# Side-chain changes in a minibinder for an RNA-binding S4 domain-containing protein

## The starting design

The starting design is an 88-residue helical minibinder modelled against an RNA-binding S4 domain-containing protein from the Terrabacteria group. All structures and effects described here are computed, and none has been confirmed by experiment.

Target sequence: MRVDKYLQISQLVRRRVMAQRLCDAGRIQINERRAKPAAPVAVGDVLDVNLGERRLRVRVLHLPASPREAARTAPFEILDQERTGRWP

Starting design: ELELLLDFIDVLYADPDFNENPLHALIDIAKNAKDLKEQKKAQDKVDVKKYKPKKKKSKDELKKELKEIAKKKPDFLDYLMSQIIMLA

Co-folded model of the target and the binder:
């Protein structure tokens, strides 16, 4: 599964085009390596997701087939996050 | 970073279901806030669903205001990035 799709379907970045632009800007890493939008994601991978002031490090638990499946069973676990600016 | 934010505004406006009121609220508050503490406090007080901008602004006017914020308050950019990405 492409990382840009994974970010979207897992709801880490709701808009796939934004996920693609974040990858192009070097804000998305897979296993500490910069990921292109098409980079494959596998179960067990560690993603670093830099959304500006909000930054997350997550482990991939499964690859959901739909946003509904992602909502039912969390597709990742949070390993670390920066939460200095909380606005849900 | 500024270029990425400007691209994100274009992405949001390309979505016909985009509710622009929260974006107007975010940018209007950012124009007037002295620092990020004031920004976050003012955002907590705003009902973004019912936000009515005093004057309706075009996409290009919002982008212009974002450029001015970046020049005067460059420390706002990481925060605004995280907020704009969260706009659904």
């Amino acid at each position: 599964m492409r990382v840009d799709k994974y970010l979207q379907i897992s709801q880490l970045v709701r808009r796939r085009v934004m996920a693609q632009r974040l990858c192009d800007a070097g804000r998305i890493q897979i296993n500490e390596r910069r990921a292109k939008p098409a980079a494959p994601v596998a179960v067990g991978d560690v993603l670093d997701v830099n959304l500006g002031e909000r930054r997350l490090r997550v482990r991939v638990l499964h690859l959901p087939a739909s946003p509904r499946e992602a909502a039912r069973t969390a597709p990742f676990e949070i390993l670390d996050q920066e939460r200095t600016g909380r606005w849900p | 970073e500024l270029e990425l934010l400007l691209d994100f505004i274009d992405v949001l406006y390309a979505d016909p279901d985009f509710n622009e009121n929260p974006l107007h609220a975010l940018i209007d508050i950012a124009k007037n806030a002295k620092d990020l503490k004031e920004q976050k406090k003012a955002q907590d007080k705003v009902d973004v669903k019912k936000y009515k901008p005093k004057k309706k602004k075009s996409k290009d006017e919002l982008k212009k205001e974002l450029k001015e914020i970046a020049k005067k308050k460059p420390d706002f950019l990481d925060y605004l990035m995280s907020q704009i990405i969260m706009l659904a």

Binder helix 1 lays Leu4, Phe8, Val11 and Leu12 against the target, mainly along the helix bearing Val17, Met18, Arg21 and Leu22. Binder Glu1, Asp7 and Asp15 form salt bridges with target Arg27, Arg21 and Arg15, respectively. Binder helix 5 runs along the target's Leu51–Glu53 loop, where binder Lys40 also pairs with Glu53.

Each candidate is compared with the parent sequence, the best design up to that point. All changes are in the binder, and only those predicted to improve binding are carried forward.

## Leu87Ile

Leu87Ile, in helix 5, is predicted to improve binding and enters the parent sequence. Leu87 only grazes target Arg15, whereas the backbones of Ile87 and binder Ala88 both hydrogen-bond to it. Binder Met81 loses contact with target Gly52. Since the new bonds use the main chain, isoleucine may act indirectly, by repositioning the binder's tail.

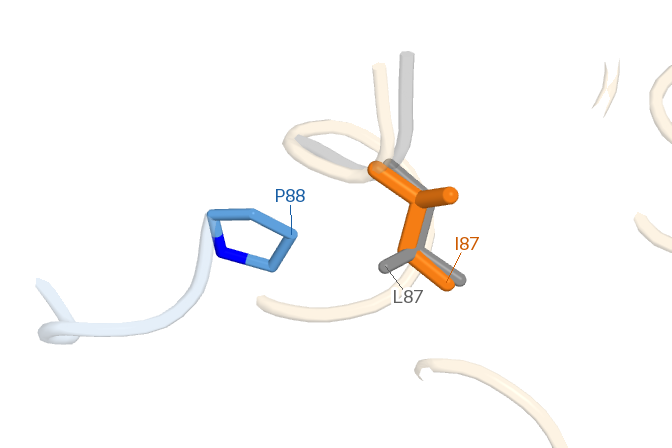
Leu87Ile beside target Pro88, with the old side chain gray, the new one orange and target residues blue. These views use one predicted model apiece and draw its polar contacts as dashes; the text goes by what most predictions agree on, which may be fewer bonds.

## Gln43Leu and Met86Arg

Predicted binding is essentially unchanged by Gln43Leu with Met86Arg. In helix 3, leucine rests on target Trp87 as glutamine does. In helix 5, arginine replaces faint contacts with hydrogen bonds to target Arg14 and Pro88. The bond from binder Ile87 to target Arg15 disappears, so gains and losses may cancel.

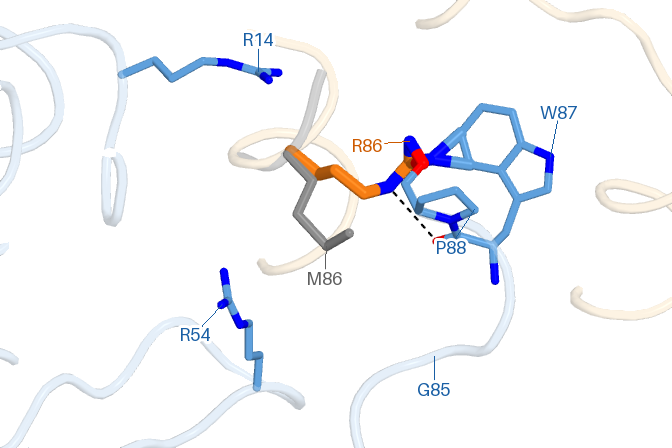
Met86Arg with target Arg14, Arg54, Gly85, Trp87 and Pro88.

## Asp7Glu and Gln43Leu

The candidate carrying Asp7Glu and Gln43Leu is predicted to bind about as well as the parent sequence. Glu7 keeps the salt bridge to target Arg21 but not the packing, and Leu43 has no stable contact with target Trp87. Either acidic side chain appears to suit position 7.

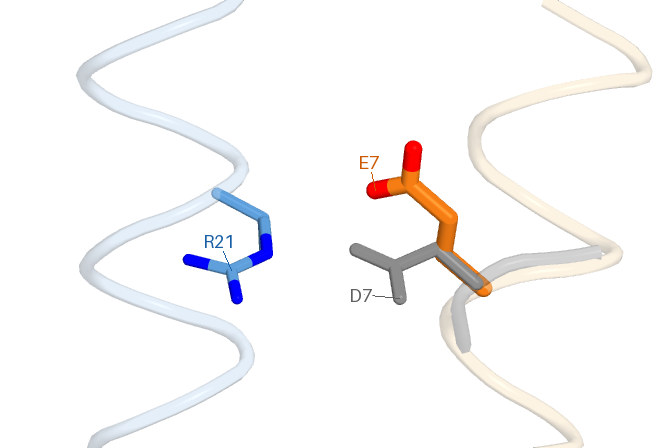
Asp7Glu with target Arg21.

## Phe8Arg and Asp15Asn

Phe8Arg with Asp15Asn is predicted to impair binding severely, and no reliable binding mode emerges. In the parent sequence, Phe8 lies against target Met18, Arg21 and Leu22, while Asp15 pairs with target Arg15. A positive charge is probably ill suited to this partly nonpolar, arginine-flanked patch, and asparagine cannot form a salt bridge. Either change could be responsible.

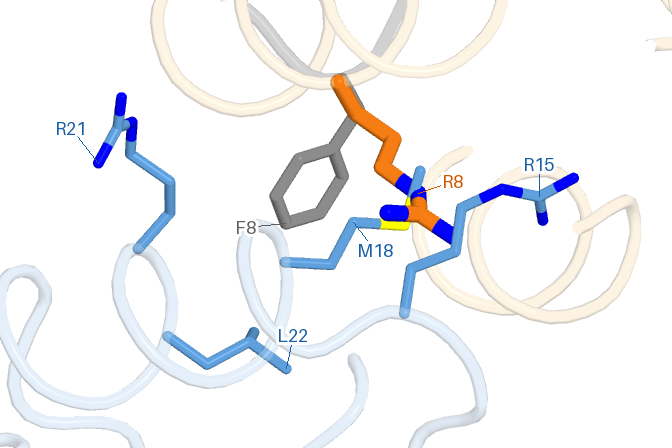
Phe8Arg laid onto the earlier design's pose, with target Arg15, Met18, Arg21 and Leu22.

## Phe18His and Ile29Phe

With Phe18His and Ile29Phe, predicted binding is reduced. Loop position 18 only brushes target Arg15 with either side chain, and position 29, in helix 2, has no steady contact. Elsewhere, binder Glu1 loses its salt bridge, Leu4 leaves target Arg21, and the tail's hydrogen bonding shifts from target Arg15 to Arg14. The effect therefore seems indirect.

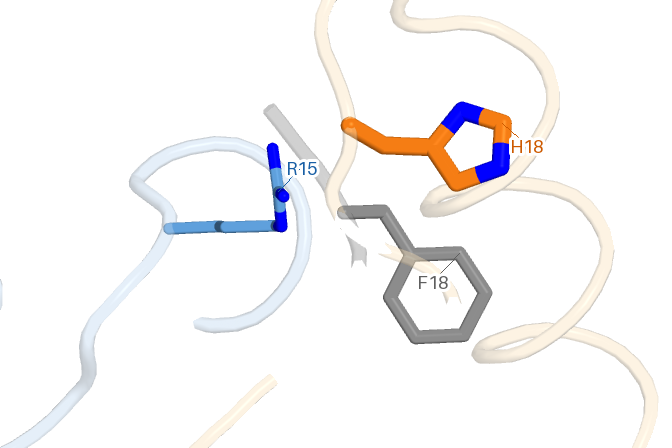
Phe18His with target Arg15.

## Asp78Ala and Ile87Val

The candidate with Asp78Ala and Ile87Val is predicted to bind far worse. Ala78, in helix 5, retains the backbone bond to target Glu53, while Val87 bonds to target Arg14 instead of Arg15. Packing is lost at binder Leu4, Val11 and Met81. Removing an acid near a basic surface may contribute, but the local contacts do not explain so large a drop.

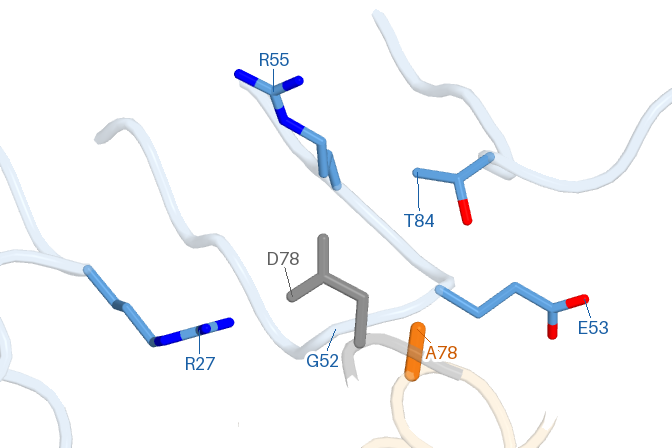
Asp78Ala with target Arg27, Gly52, Glu53, Arg55 and Thr84.

## Gln43Val and Met86Leu

Gln43Val with Met86Leu leaves predicted binding about the same. Val43 loses hold of target Trp87, and Leu86, like methionine, hardly meets the target. Binder Ala88 gains packing on target Arg15 and Met18, perhaps offsetting contacts lost by binder Val11 and Ile87.

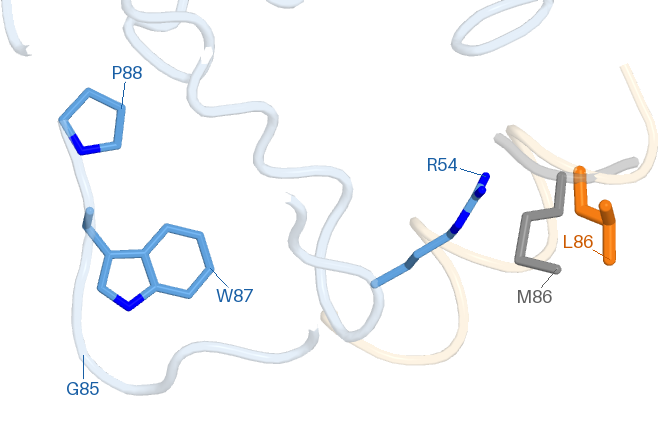
Met86Leu with target Arg54, Gly85, Trp87 and Pro88.

## Asp7Ser and Phe8Val

Predicted binding is sharply reduced by Asp7Ser with Phe8Val, and the binder cannot be placed with confidence. Serine lacks the charge that pairs with target Arg21. Valine is nonpolar but probably too short to span target Met18 and Leu22 as the phenyl ring does. The two effects cannot be separated.

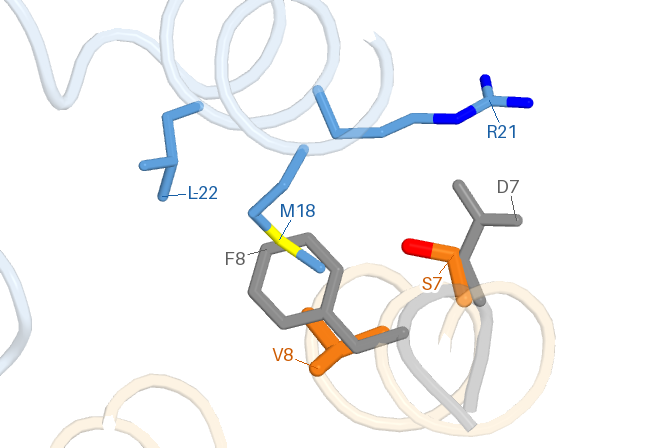
Phe8Val and Asp7Ser with target Met18, Arg21 and Leu22.

## Gln83Ile

Gln83Ile, in helix 5, has no appreciable effect on predicted binding. Both side chains pack against target Trp87, although binder Met81 loses contact with target Leu51. The glutamine amide appears dispensable.

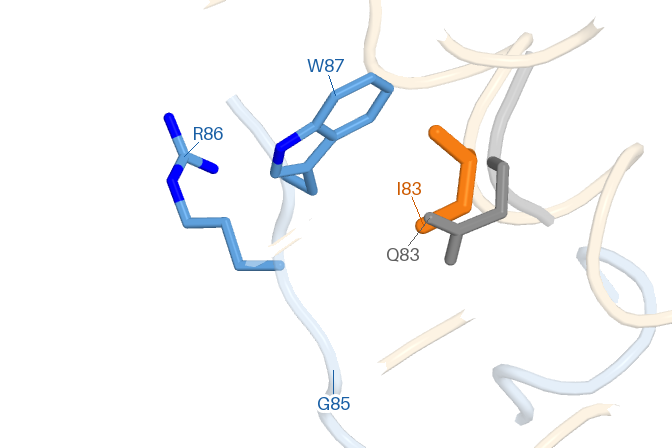
Gln83Ile with target Gly85, Arg86 and Trp87.

## Lys40Arg and Val48Tyr

Lys40Arg with Val48Tyr is predicted to bind much like the parent sequence. Arginine preserves the positive charge and the salt bridge from helix 3 to target Glu53. Tyrosine at loop position 48 gives up valine's contact with target Trp87 at no evident cost.

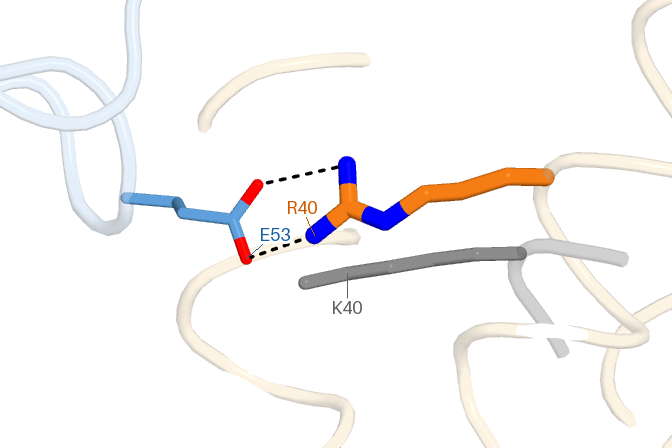
Lys40Arg with target Glu53.

## Phe8His and Asp78Trp

Together, Phe8His and Asp78Trp are predicted to impair binding greatly, leaving no dependable model of the complex. Histidine offers a smaller, more polar ring to target Met18 and Leu22. Tryptophan removes a charge and may crowd target Gly52 and Glu53, where Asp78 sits closely. Both are plausible causes.

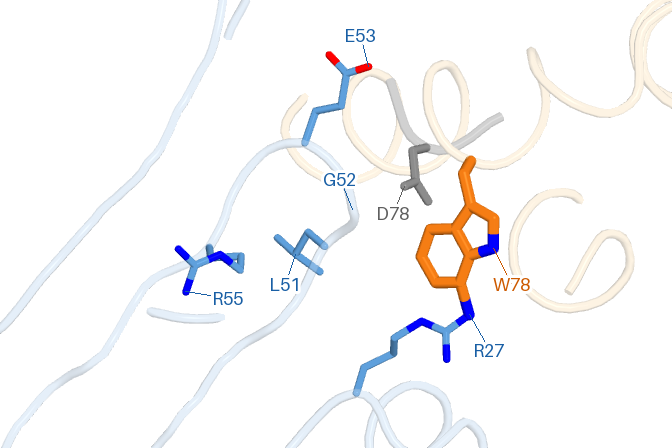
Asp78Trp with target Arg27, Leu51, Gly52, Glu53 and Arg55.

## Gln43Phe and Tyr79Phe

Predicted binding holds steady with Gln43Phe and Tyr79Phe. Phe43 makes no lasting contact with target Trp87. Phe79, in helix 5, packs against target Glu53 as tyrosine does, suggesting that the hydroxyl is unnecessary. Binder Asp78 gains a salt bridge to target Arg55 without a net benefit.

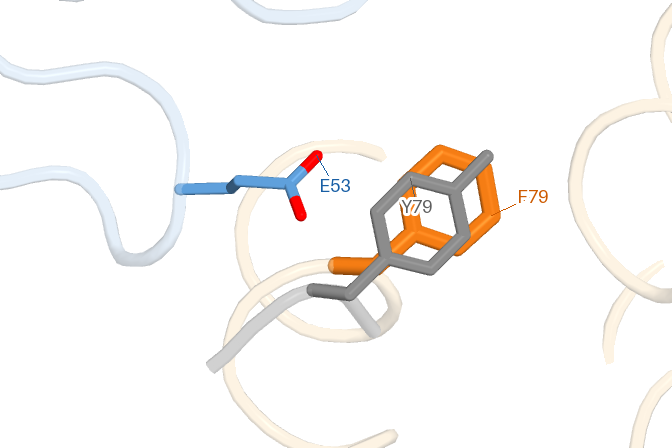
Tyr79Phe with target Glu53.

## Val11Ile and Met86Arg

The candidate with Val11Ile and Met86Arg is predicted to bind better and becomes the parent sequence. Ile11 keeps the contacts with target Val17 and Met18, and its extra carbon may fill this nonpolar patch more fully. The backbone of binder Arg86 bonds to target Arg14. Binder Asp15 and Ala88 gain packing on target Arg15 and Asp78 pairs with target Arg55, while packing on target Arg21 and the Ile87 bond are reduced or lost. Met86Arg was neutral alongside Gln43Leu, but neither present change is tested alone.

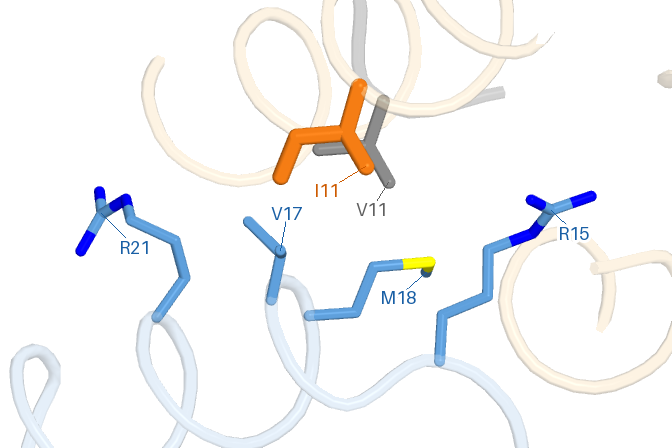
Val11Ile with target Arg15, Val17, Met18 and Arg21.

## Leu4Tyr and Asp75Asn

Leu4Tyr with Asp75Asn is predicted to bind much worse, with no trustworthy placement on the target. Leu4 fits against target Arg21 and Ala25, where a bulky phenol may lack room. Asp75, in helix 5, has no steady contact, although losing its charge could weaken long-range attraction to the target's arginines.

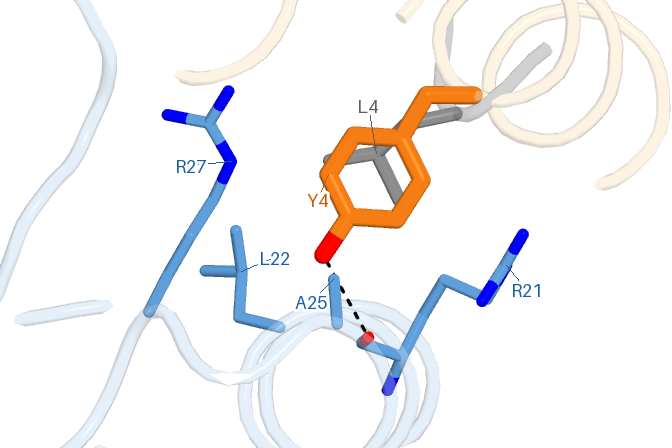
Leu4Tyr with target Arg21, Leu22, Ala25 and Arg27.

## Gln43Leu

Gln43Leu alone leaves predicted binding effectively unchanged. Neither side chain touches the target consistently in this background, which fits the tolerance of position 43 in earlier candidates.

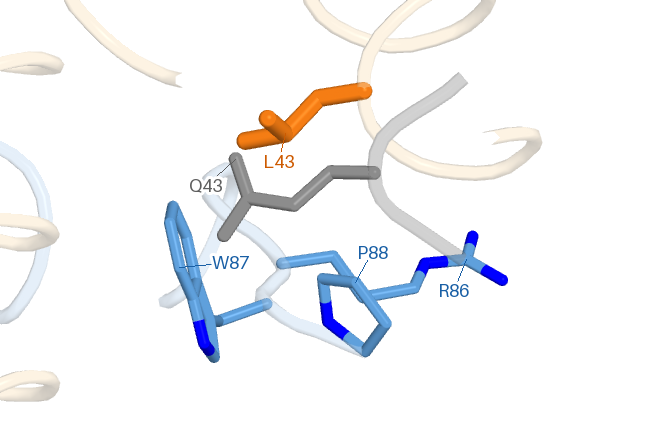
Gln43Leu with target Arg86, Trp87 and Pro88.

## Tyr13Phe and Asp75Glu

Predicted binding is improved by Tyr13Phe with Asp75Glu, and both are carried forward. Neither position 13, in helix 1, nor position 75 has a steady target contact before or after, and binder Arg86 loses its bond to target Arg14. The contacts do not explain the gain. Glutamate favors helices more than aspartate does, so an effect on the binder's own fold is possible.

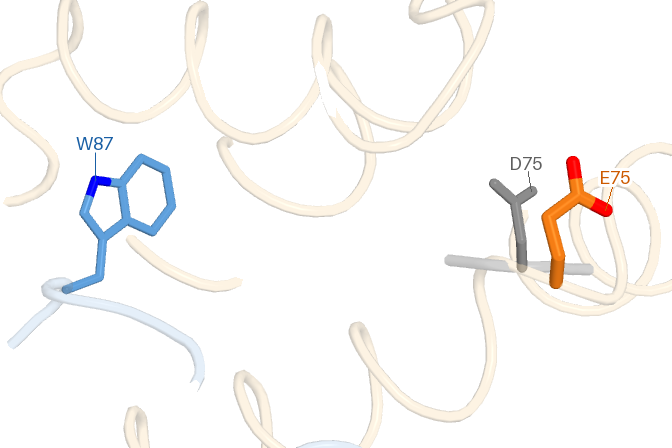
Asp75Glu with target Trp87.

## The final design

The best design combines Val11Ile, Tyr13Phe, Asp75Glu, Met86Arg and Leu87Ile. It is predicted to bind far better than the starting design, with a confidently modelled interface.

Final sequence: ELELLLDFIDILFADPDFNENPLHALIDIAKNAKDLKEQKKAQDKVDVKKYKPKKKKSKDELKKELKEIAKKKPEFLDYLMSQIIRIA

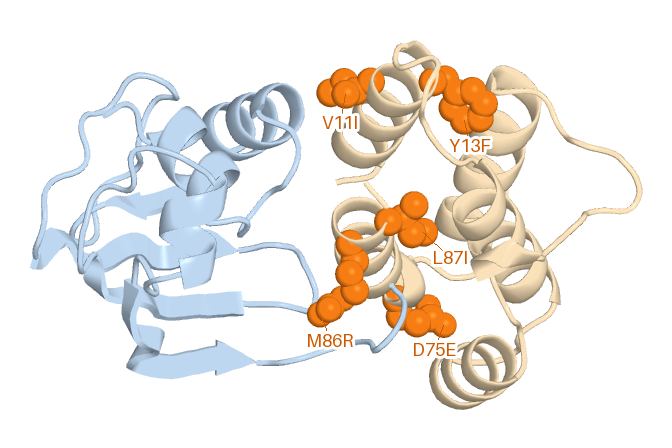
The final complex, with the target pale blue, the binder pale orange and side chains that differ from the start as orange spheres.

## What the target wants from a binder

The predictions favor a nonpolar face on binder helix 1, with Leu4, Phe8, Ile11 and Leu12 covering the target from Arg15 to Ala25. Acidic residues at binder positions 1, 7, 15 and 78 complement target Arg27, Arg21, Arg15 and Arg55. Aspartate or glutamate serves at position 7, and lysine or arginine at position 40 meets target Glu53.

On helix 5, the favored arrangement has binder Asp78 and Ser82 bonding to the backbone of the target's Leu51–Glu53 loop, supported by an aromatic ring at 79 and nonpolar Met81 and Ile85. Isoleucine is preferred to leucine at 87, and the backbone of binder Ala88 engages target Arg14 and Arg15. Binder positions 43, 48 and 83, near target Trp87, tolerate the changes tried.

The predictions argue against charged, polar or small replacements for Phe8, a bulky ring at 4 or 78, and removing the acids at 7, 15, 75 or 78. Each of these warnings rests on paired changes, so the individual costs remain uncertain.